Scientist: The target is the bacterial toxin RelG: MPYELLIERHAEKDLKKLSSQLFSQIMAKIRALAMNPHPRGSRKISGSARDWRLRVGNYRILYEVDNRANTVTIMRVKHRKDVYRDL

The starting minibinder is: MKSEKEKAKEEVNKQIKLAQSEKGKVSMSADNIIEQLKDILLIIKSKKEKKEIKKAIKILKKGKKKGRFDANDLYNTGELFIFLLAKLAASQ

This is the structural model for those sequences.
């Protein structure tokens, strides 16, 4: 059964920095998470019960998988260099 | 002295040029799509497309207010925006 896909406002704002071509590429990868939230290139974030990271080119998609709610929520879409600023 | 419709045409033409430029530099953020769809609404003539545009704006505003978007809604409203820019570009 596919997951419901949600995009948090911060992740939507992250998307504003993308060209239409890159937006389409990243959105395609996000939409695929509904059928498989653990694709190749994904990693569970150490020390977290539900947080995951997916690599798409130079971008990292940070997302939460909530199996109780059957949802995948996109939390951030950040360039690889910007990820370290939040750590 | 420019009317609201003339200003909308100028903004839409700028977006068309951005969309036709290298890599489609048009911003796909909900904020930009809402503002650009409002401009397109002032110049588009099709009643069917006006209805589609109003629906897309409502969907995007709802997601902004809720702080969360359905991913298909965000994708589909973005595709509508790009489609409308392409259509308007072809009619010039």
């Amino acid at each position: 059964m596919p997951y419901e896909l949600l995009i948090e406002r911060h992740a939507e704002k992250d998307l504003k920095k993308l060209s239409s071509q890159l937006f389409s590429q990243i959105m395609a990868k996000i939409r695929a998470l509904a059928m498989n939230p653990h694709p190749r290139g994904s990693r569970k974030i150490s020390g977290s019960a539900r947080d995951w990271r997916l690599r798409v080119g130079n971008y990292r998609i940070l997302y939460e998988v909530d199996n109780r709610a059957n949802t995948v929520t996109i939390m951030r879409v950040k360039h690889r260099k910007d990820v370290y600023r939040d750590l | 002295m420019k009317s609201e419709k003339e200003k909308a045409k100028e903004e839409v033409n700028k977006q068309i040029k951005l969309a036709q430029s290298e890599k489609g530099k048009v911003s796909m953020s909900a904020d930009n799509i809402i503002e650009q769809l409002k401009d397109i609404l002032l110049i588009i003539k099709s009643k069917k497309e006006k209805k589609e545009i109003k629906k897309a704006i409502k969907i995007l505003k709802k997601g902004k207010k809720k702080g969360r978007f359905d991913a298909n809604d965000l994708y589909n409203t973005g595709e509508l925006f790009i489609f409308l820019l392409a259509k308007l570009a072809a009619s010039q």

Where do they meet?

Colleague: The binder's short strand pairs with the target strand around L5 to E8. A binder loop reaches toward the target's K16 and S20, and the binder's fourth helix lies against the target's I7, M27 and R31. All structures and binding outcomes here are computed, with no experiment behind them.

Scientist: Take F69→I. The binder's F69 makes a backbone hydrogen bond with the target's I7 and rests against E12. What happens?

Colleague: It comes out behind the starting design in the prediction, with no reliable binding pose. Isoleucine is also hydrophobic, but it may lack the ring's reach and flat surface.

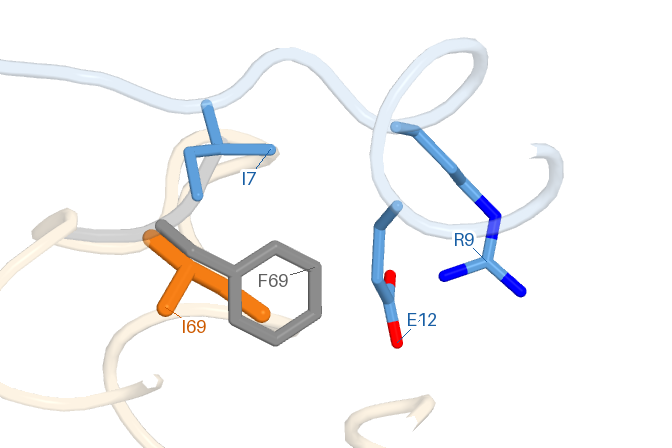
F69→I near the target's I7, R9 and E12, with the old side chain gray, the new one orange and target residues blue. Here and below, any dashes link polar atoms that lie close in one sampled model; the text follows the consensus of the predictions, so the two can differ.

Scientist: What about K23→D, K25→L, S29→T and N72→D? On the target, K23 grazes S19, K25 has no steady partner, S29 leans on K16, and N72 hydrogen-bonds to R31.

Colleague: They are predicted to improve binding greatly, and this becomes the best design so far. D23 has no steady contact, but L25 lies against the target's K17, L18 and S19, T29 meets K13, and D72 forms a salt bridge with R31. The loop gains backbone hydrogen bonds, from V26 to the target's K17 and L18 and from M28 and T29 to its L15. A better seated loop and complementary charge probably help, though no single change can take the credit.

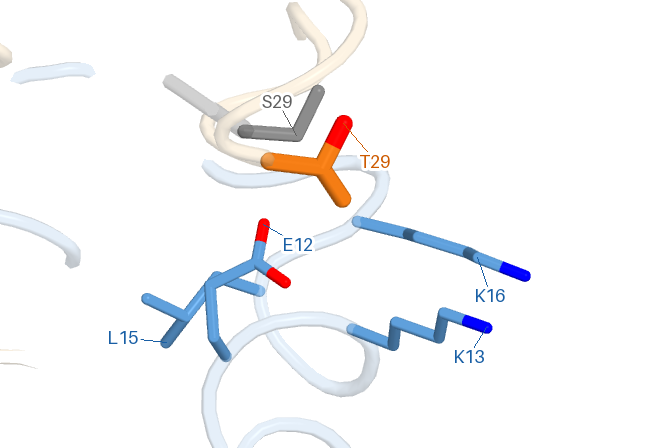
S29→T beside the target's E12, K13, L15 and K16.

Scientist: On that design, what does D70→P do? D70 only brushes the target's L5.

Colleague: It comes out ahead in the prediction and is carried forward. P70 just skims the target's L5 and L6. The binder's R68 gains packing against the target's E8, while L74 loses it with L15 and M27. These shifts hardly explain the gain, but proline may stiffen the backbone just before the fourth helix.

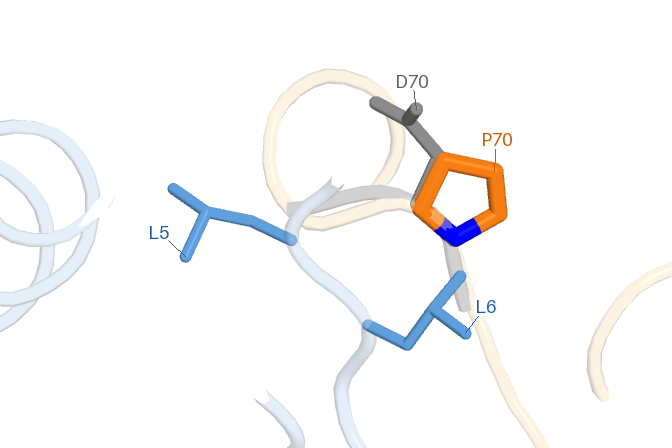
D70→P beside the target's L5 and L6.

Scientist: And A30→G with P70→I? A30 touches the target's E12 and hydrogen-bonds to it through its backbone, while P70 skims L5 and L6.

Colleague: The pair is expected to reduce affinity sharply, and no dependable pose emerges. Both changes give the backbone more freedom, which could unsettle the neighbouring hydrogen bonds.

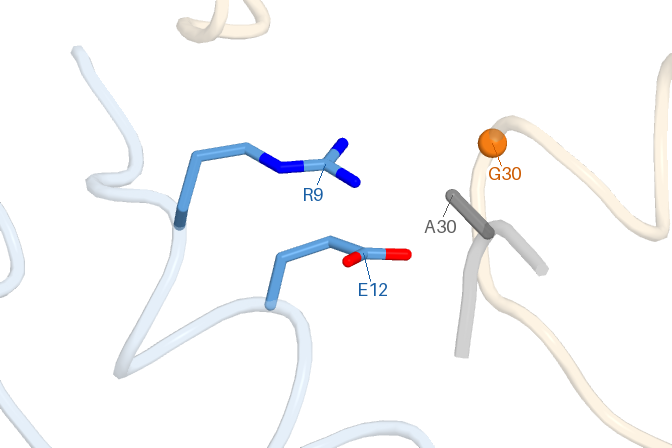
A30→G near the target's R9 and E12.

Scientist: How does G78→K fare? That glycine, in the fourth helix, lightly touches the target's F23.

Colleague: It is predicted to be strongly deleterious, leaving the binder's placement uncertain. There is probably little room for a long, charged side chain beside that ring.

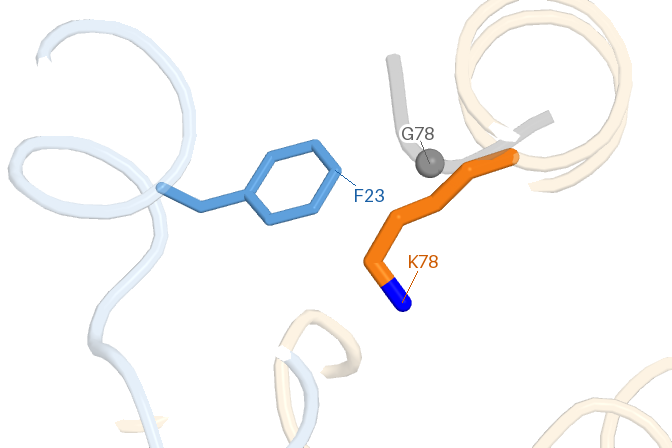
G78→K facing the target's F23.

Scientist: What of L25→V, where leucine lies against the target's K17, L18 and S19?

Colleague: The candidate falls far behind in the prediction and has no trustworthy pose. Valine is shorter and branches next to the backbone, so it may miss the surface leucine covers.

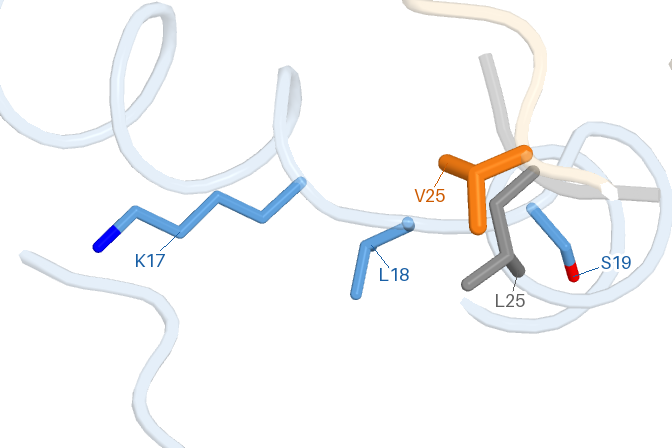
L25→V beside the target's K17, L18 and S19.

Scientist: Consider K64→Q with E79→D. K64 sits against the target's R9 despite their like charges, and E79 hydrogen-bonds to S24.

Colleague: Together they are predicted to impair binding severely. Q64 only grazes R9, and D79 only grazes the target's F23. The binder's D31 swaps its salt bridge from the target's R9 to K13, and the loop loses the V26 bond to K17 and the T29 bond to L15. Any relief from repulsion seems outweighed by the lost contacts.

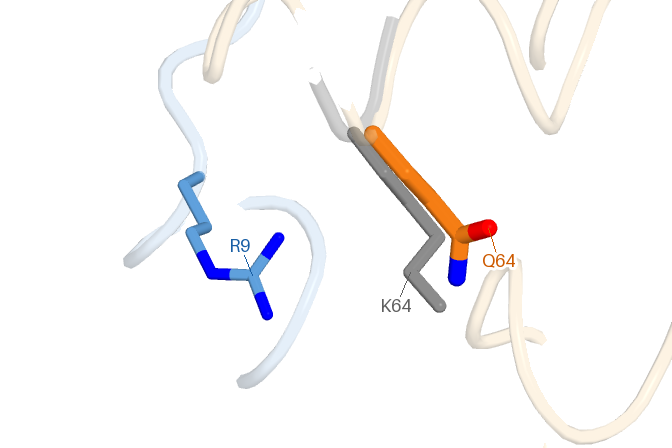
K64→Q next to the target's R9.

Scientist: Suppose we combine L25→N, T29→S, G67→K and F69→Y. On the target, L25 covers K17 to S19, and T29 touches K13 and K16 and bonds to L15. G67 and F69 make backbone bonds with R9 and I7, with F69 also against E12.

Colleague: That comes out far behind in the prediction. K67 and Y69 keep their backbone bonds and lean on the target's E8 and I7 respectively. But N25 only brushes K17 and L18, S29 retains just K16, and the binder's V26 loses its backbone bonds. The loosened loop is the likelier cause, despite some new packing elsewhere.

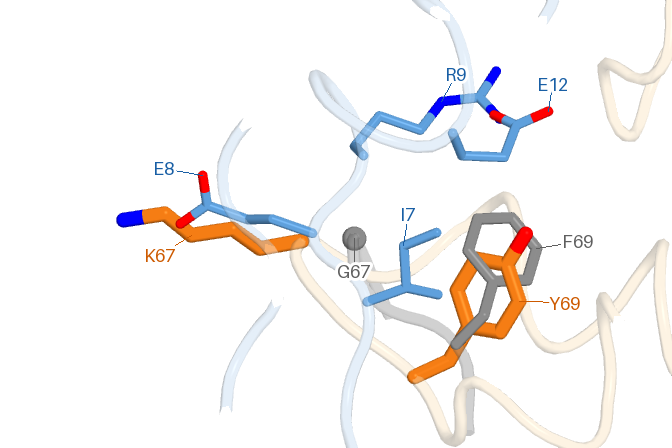
F69→Y and G67→K with the target's I7, E8, R9 and E12.

Scientist: What about R68→S with F69→S? R68 rests on the target's L6 and E8 and forms a salt bridge with E8, while F69 bonds to I7 and touches E12.

Colleague: Expected affinity drops steeply, and no convincing pose remains. Serines can still make backbone bonds, but the strand probably needs side-chain support too.

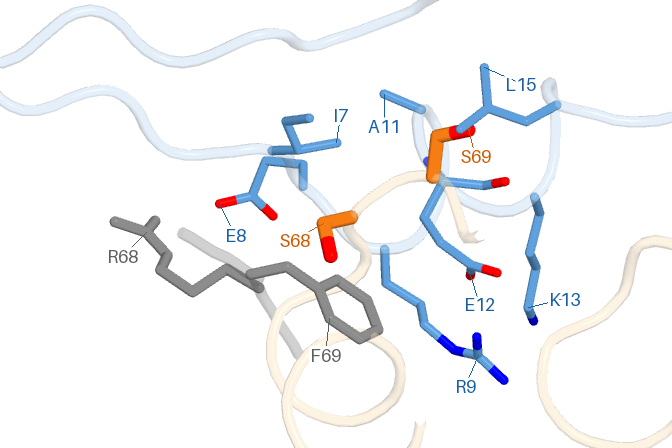
F69→S and R68→S overlaid on the earlier design's pose, near the target's I7, E8, R9 and E12.

Scientist: And V26→L with R68→L? V26 makes backbone bonds with the target's K17 and L18, and R68 has its L6 and E8 contacts.

Colleague: These are predicted to be highly deleterious, with no settled pose. Leucine cannot form the salt bridge, and at 26 it may favor an extended backbone less than valine does. Either could be responsible.

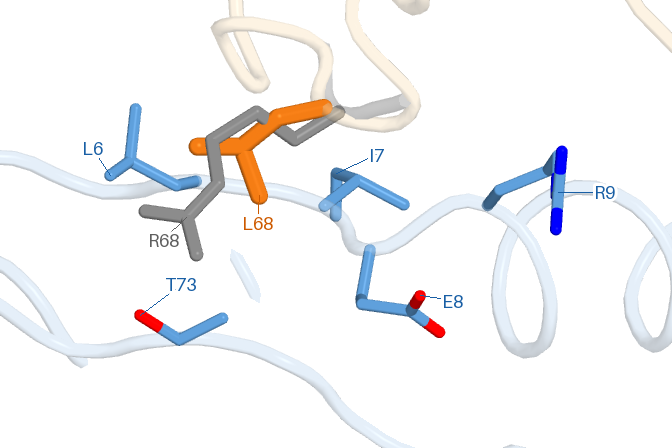
R68→L among the target's L6, I7, E8, R9 and T73.

Scientist: Take M28→I, T29→F, A30→N and L74→M. On the target, M28 and T29 both bond to L15. M28 also touches L15, L18 and F23, and T29 touches K13 and K16. A30 bonds to E12, and L74 meets I7 and E12.

Colleague: The set is predicted to impair binding badly, and the pose is unresolved. Reshaping consecutive residues that bond to the target may crowd the loop, though the effects cannot be separated.

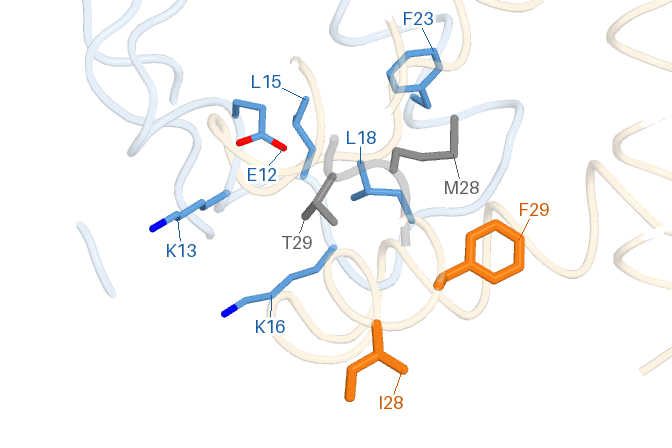
M28→I and T29→F overlaid on the earlier design's pose, near the target's K13, L15, K16, L18 and F23.

Scientist: How about D23→R, L25→R, R68→D and P70→I? D23 grazes the target's S19, L25 covers K17 to S19, R68 pairs with E8, and P70 skims L5 and L6.

Colleague: This candidate trails far behind in the prediction, without a reliable pose. Charge offers a possible reason: D68 would face the target's negative E8, and R25 its positive K17.

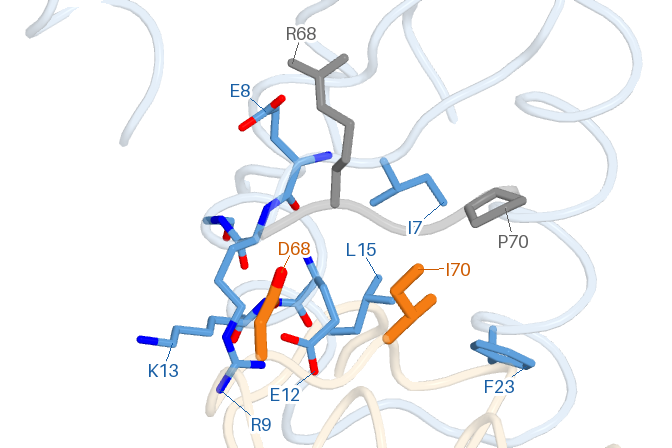
R68→D and P70→I overlaid on the earlier design's pose, with target residues including I7, E8 and R9.

Scientist: What follows from D23→K with A71→Y? D23 has that light touch on the target's S19, while A71 bonds to the L5 backbone and nestles against L5 and I7.

Colleague: They are expected to reduce affinity greatly, and the binder finds no clear placement. The starting design docks with lysine at 23, so I suspect the tyrosine more, since it may not fit alanine's space.

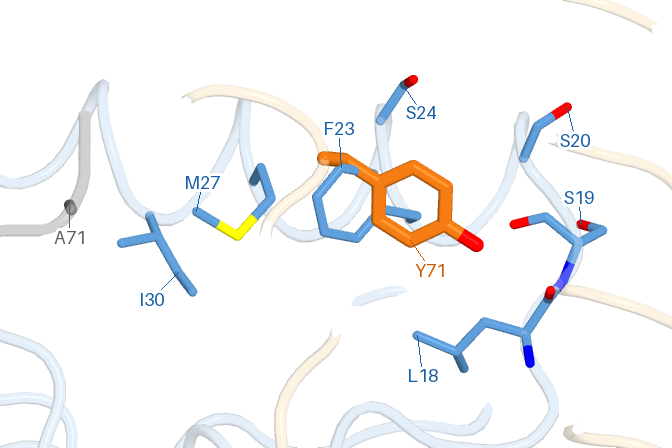
A71→Y overlaid on the earlier design's pose, with target residues including F23, M27 and I30.

Scientist: And T29→S with I82→E? T29 bonds to the target's L15 and touches K13 and K16, and I82 rests against S20 and F23.

Colleague: Predicted binding suffers heavily, and no credible pose appears. Other designs with S29 do dock, so placing a charge against the target's F23 may be the larger problem.

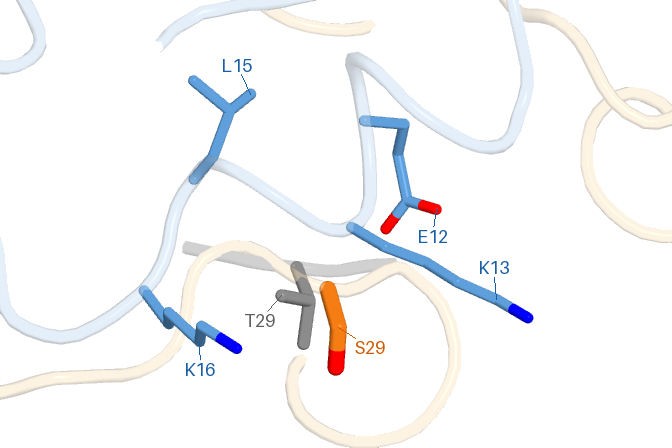
T29→S overlaid on the earlier design's pose, near the target's E12, K13, L15 and K16.

Scientist: What about P70→A with L74→V? P70 skims the target's L5 and L6, and L74 sits against I7 and E12.

Colleague: The pair comes out far behind in the prediction, with the pose in doubt. Alanine gives up proline's rigidity, while valine is shorter than leucine and less suited to a helix, so both could contribute.

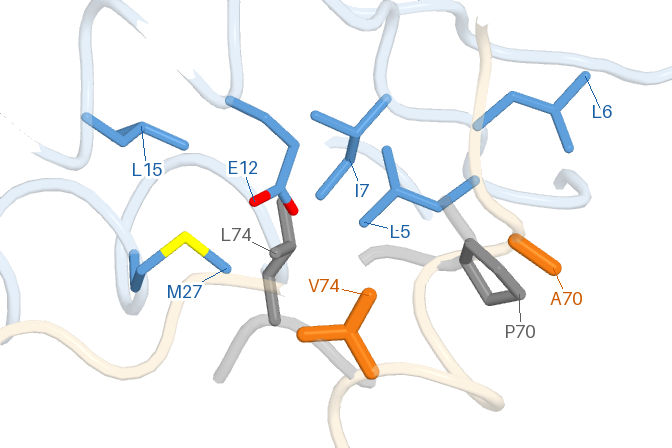
L74→V and P70→A with the target's L5, L6, I7, E12, L15 and M27.

Scientist: Consider G24→A, M28→F, R68→E and E79→D. On the target, G24 brushes L18 to S20, M28 bonds to L15 and touches L15, L18 and F23, R68 pairs with E8, and E79 bonds to S24.

Colleague: The combination is predicted to be very deleterious and yields no dependable pose. Turning the E8 salt bridge into a repulsion is a plausible cause, but this result cannot judge each change individually.

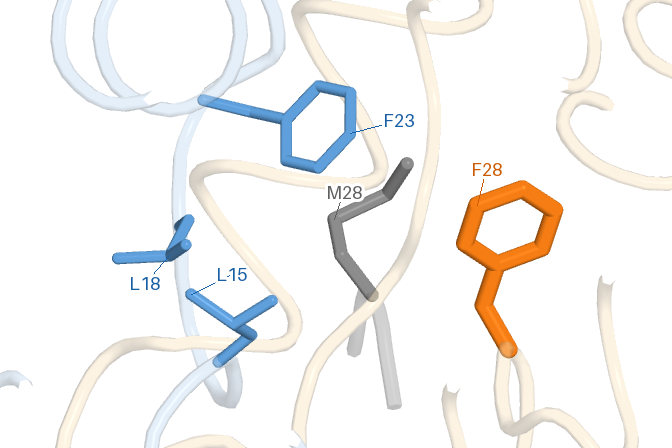
M28→F overlaid on the earlier design's pose, near the target's L15, L18 and F23.

Scientist: What do D39→Y and E79→M do? D39 has no steady target contact, and E79 hydrogen-bonds to the target's S24.

Colleague: They are expected to enhance affinity, giving a new best design so far. Y39 has no steady contact either, while M79 trades the hydrogen bond for packing against the target's F23. A flexible hydrophobic chain plausibly suits that ring, though an indirect effect of Y39 remains possible.

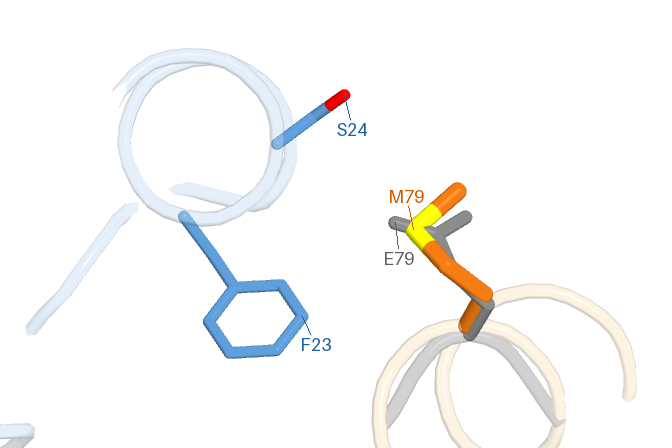
E79→M beside the target's F23 and S24.

Scientist: From there, how about S27→D with M28→F? S27 grazes the target's L15, K16 and K17, and M28 bonds to L15 and touches F23.

Colleague: This comes out ahead in the prediction, and both changes are kept. D27 lies against the target's K16 and hydrogen-bonds to the K17 backbone. F28 keeps the L15 bond and spreads across L18, S20 and F23, although the binder's L25 loses its packing with S19, and M79 with F23. An acid near lysines and a ring on a hydrophobic patch both seem apt. The earlier setback involving F28 may therefore have come from its companion changes.

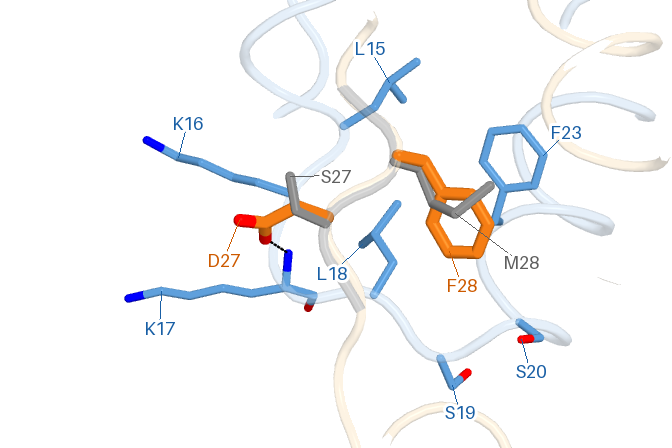
M28→F and S27→D along the target's L15 to S20 and F23.

Scientist: And T29→L? T29 touches the target's K13 and bonds to the L15 backbone.

Colleague: It is predicted to impair binding drastically, with no secure pose. Threonine's compact, branched shape and hydroxyl may hold the loop in a way leucine cannot.

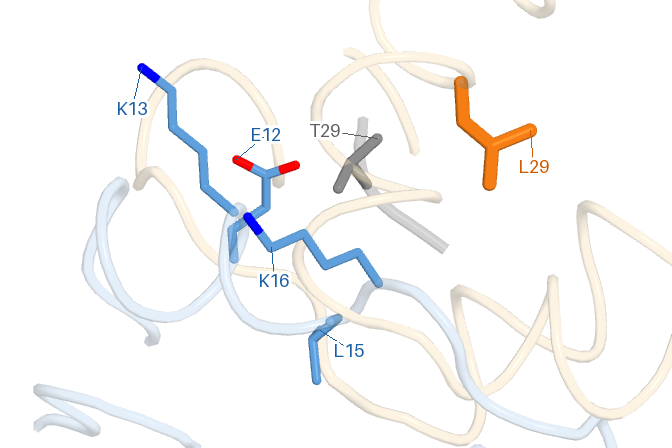
T29→L overlaid on the earlier design's pose, near the target's E12, K13, L15 and K16.

Scientist: So which design is best overall?

Colleague: The one carrying K23→D, K25→L, S27→D, M28→F, S29→T, D39→Y, D70→P, N72→D and E79→M. It comes out far ahead of the start in the prediction, with a confidently modelled interface.

Its sequence is: MKSEKEKAKEEVNKQIKLAQSEDGLVDFTADNIIEQLKYILLIIKSKKEKKEIKKAIKILKKGKKKGRFPADDLYNTGMLFIFLLAKLAASQ

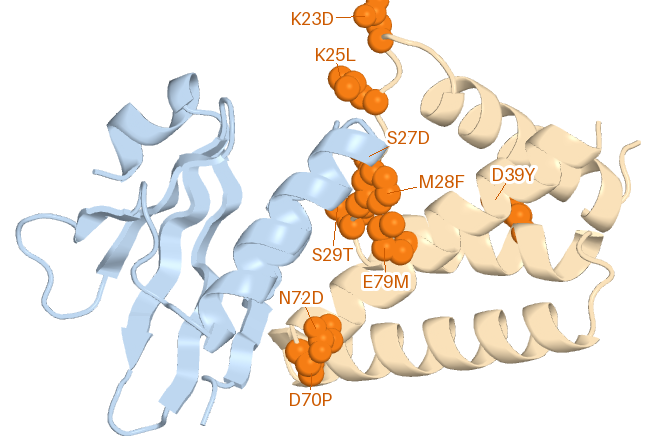
The whole final complex, with the target pale blue, the binder pale orange and side chains that differ from the start as orange spheres.

Scientist: What does RelG want from a binder?

Colleague: The predictions favor backbone pairing in two places. The binder's G67, F69 and A71 bond to the target's R9, I7 and L5, while its V26, F28 and T29 bond to the target's K17, L18 and L15.

Around those bonds, they favor leucine at binder position 25, a ring at 28 and 69, compact threonine at 29 and proline at 70. The hydrophobic L74, Y75 and I82 line the helix face, with small residues at 30, 71 and 78. Charges should complement the target: R68 for its E8, D31 for its R9, D72 for its R31, and D27 near its K16.

They disfavor bulk at 29, 71 and 78, a shorter side chain at 25, loss of the arginine at 68, and charge at 78 or 82 beside the target's F23. The evidence is firmest at 25, 29, 69, 70 and 78, where changes are tested alone.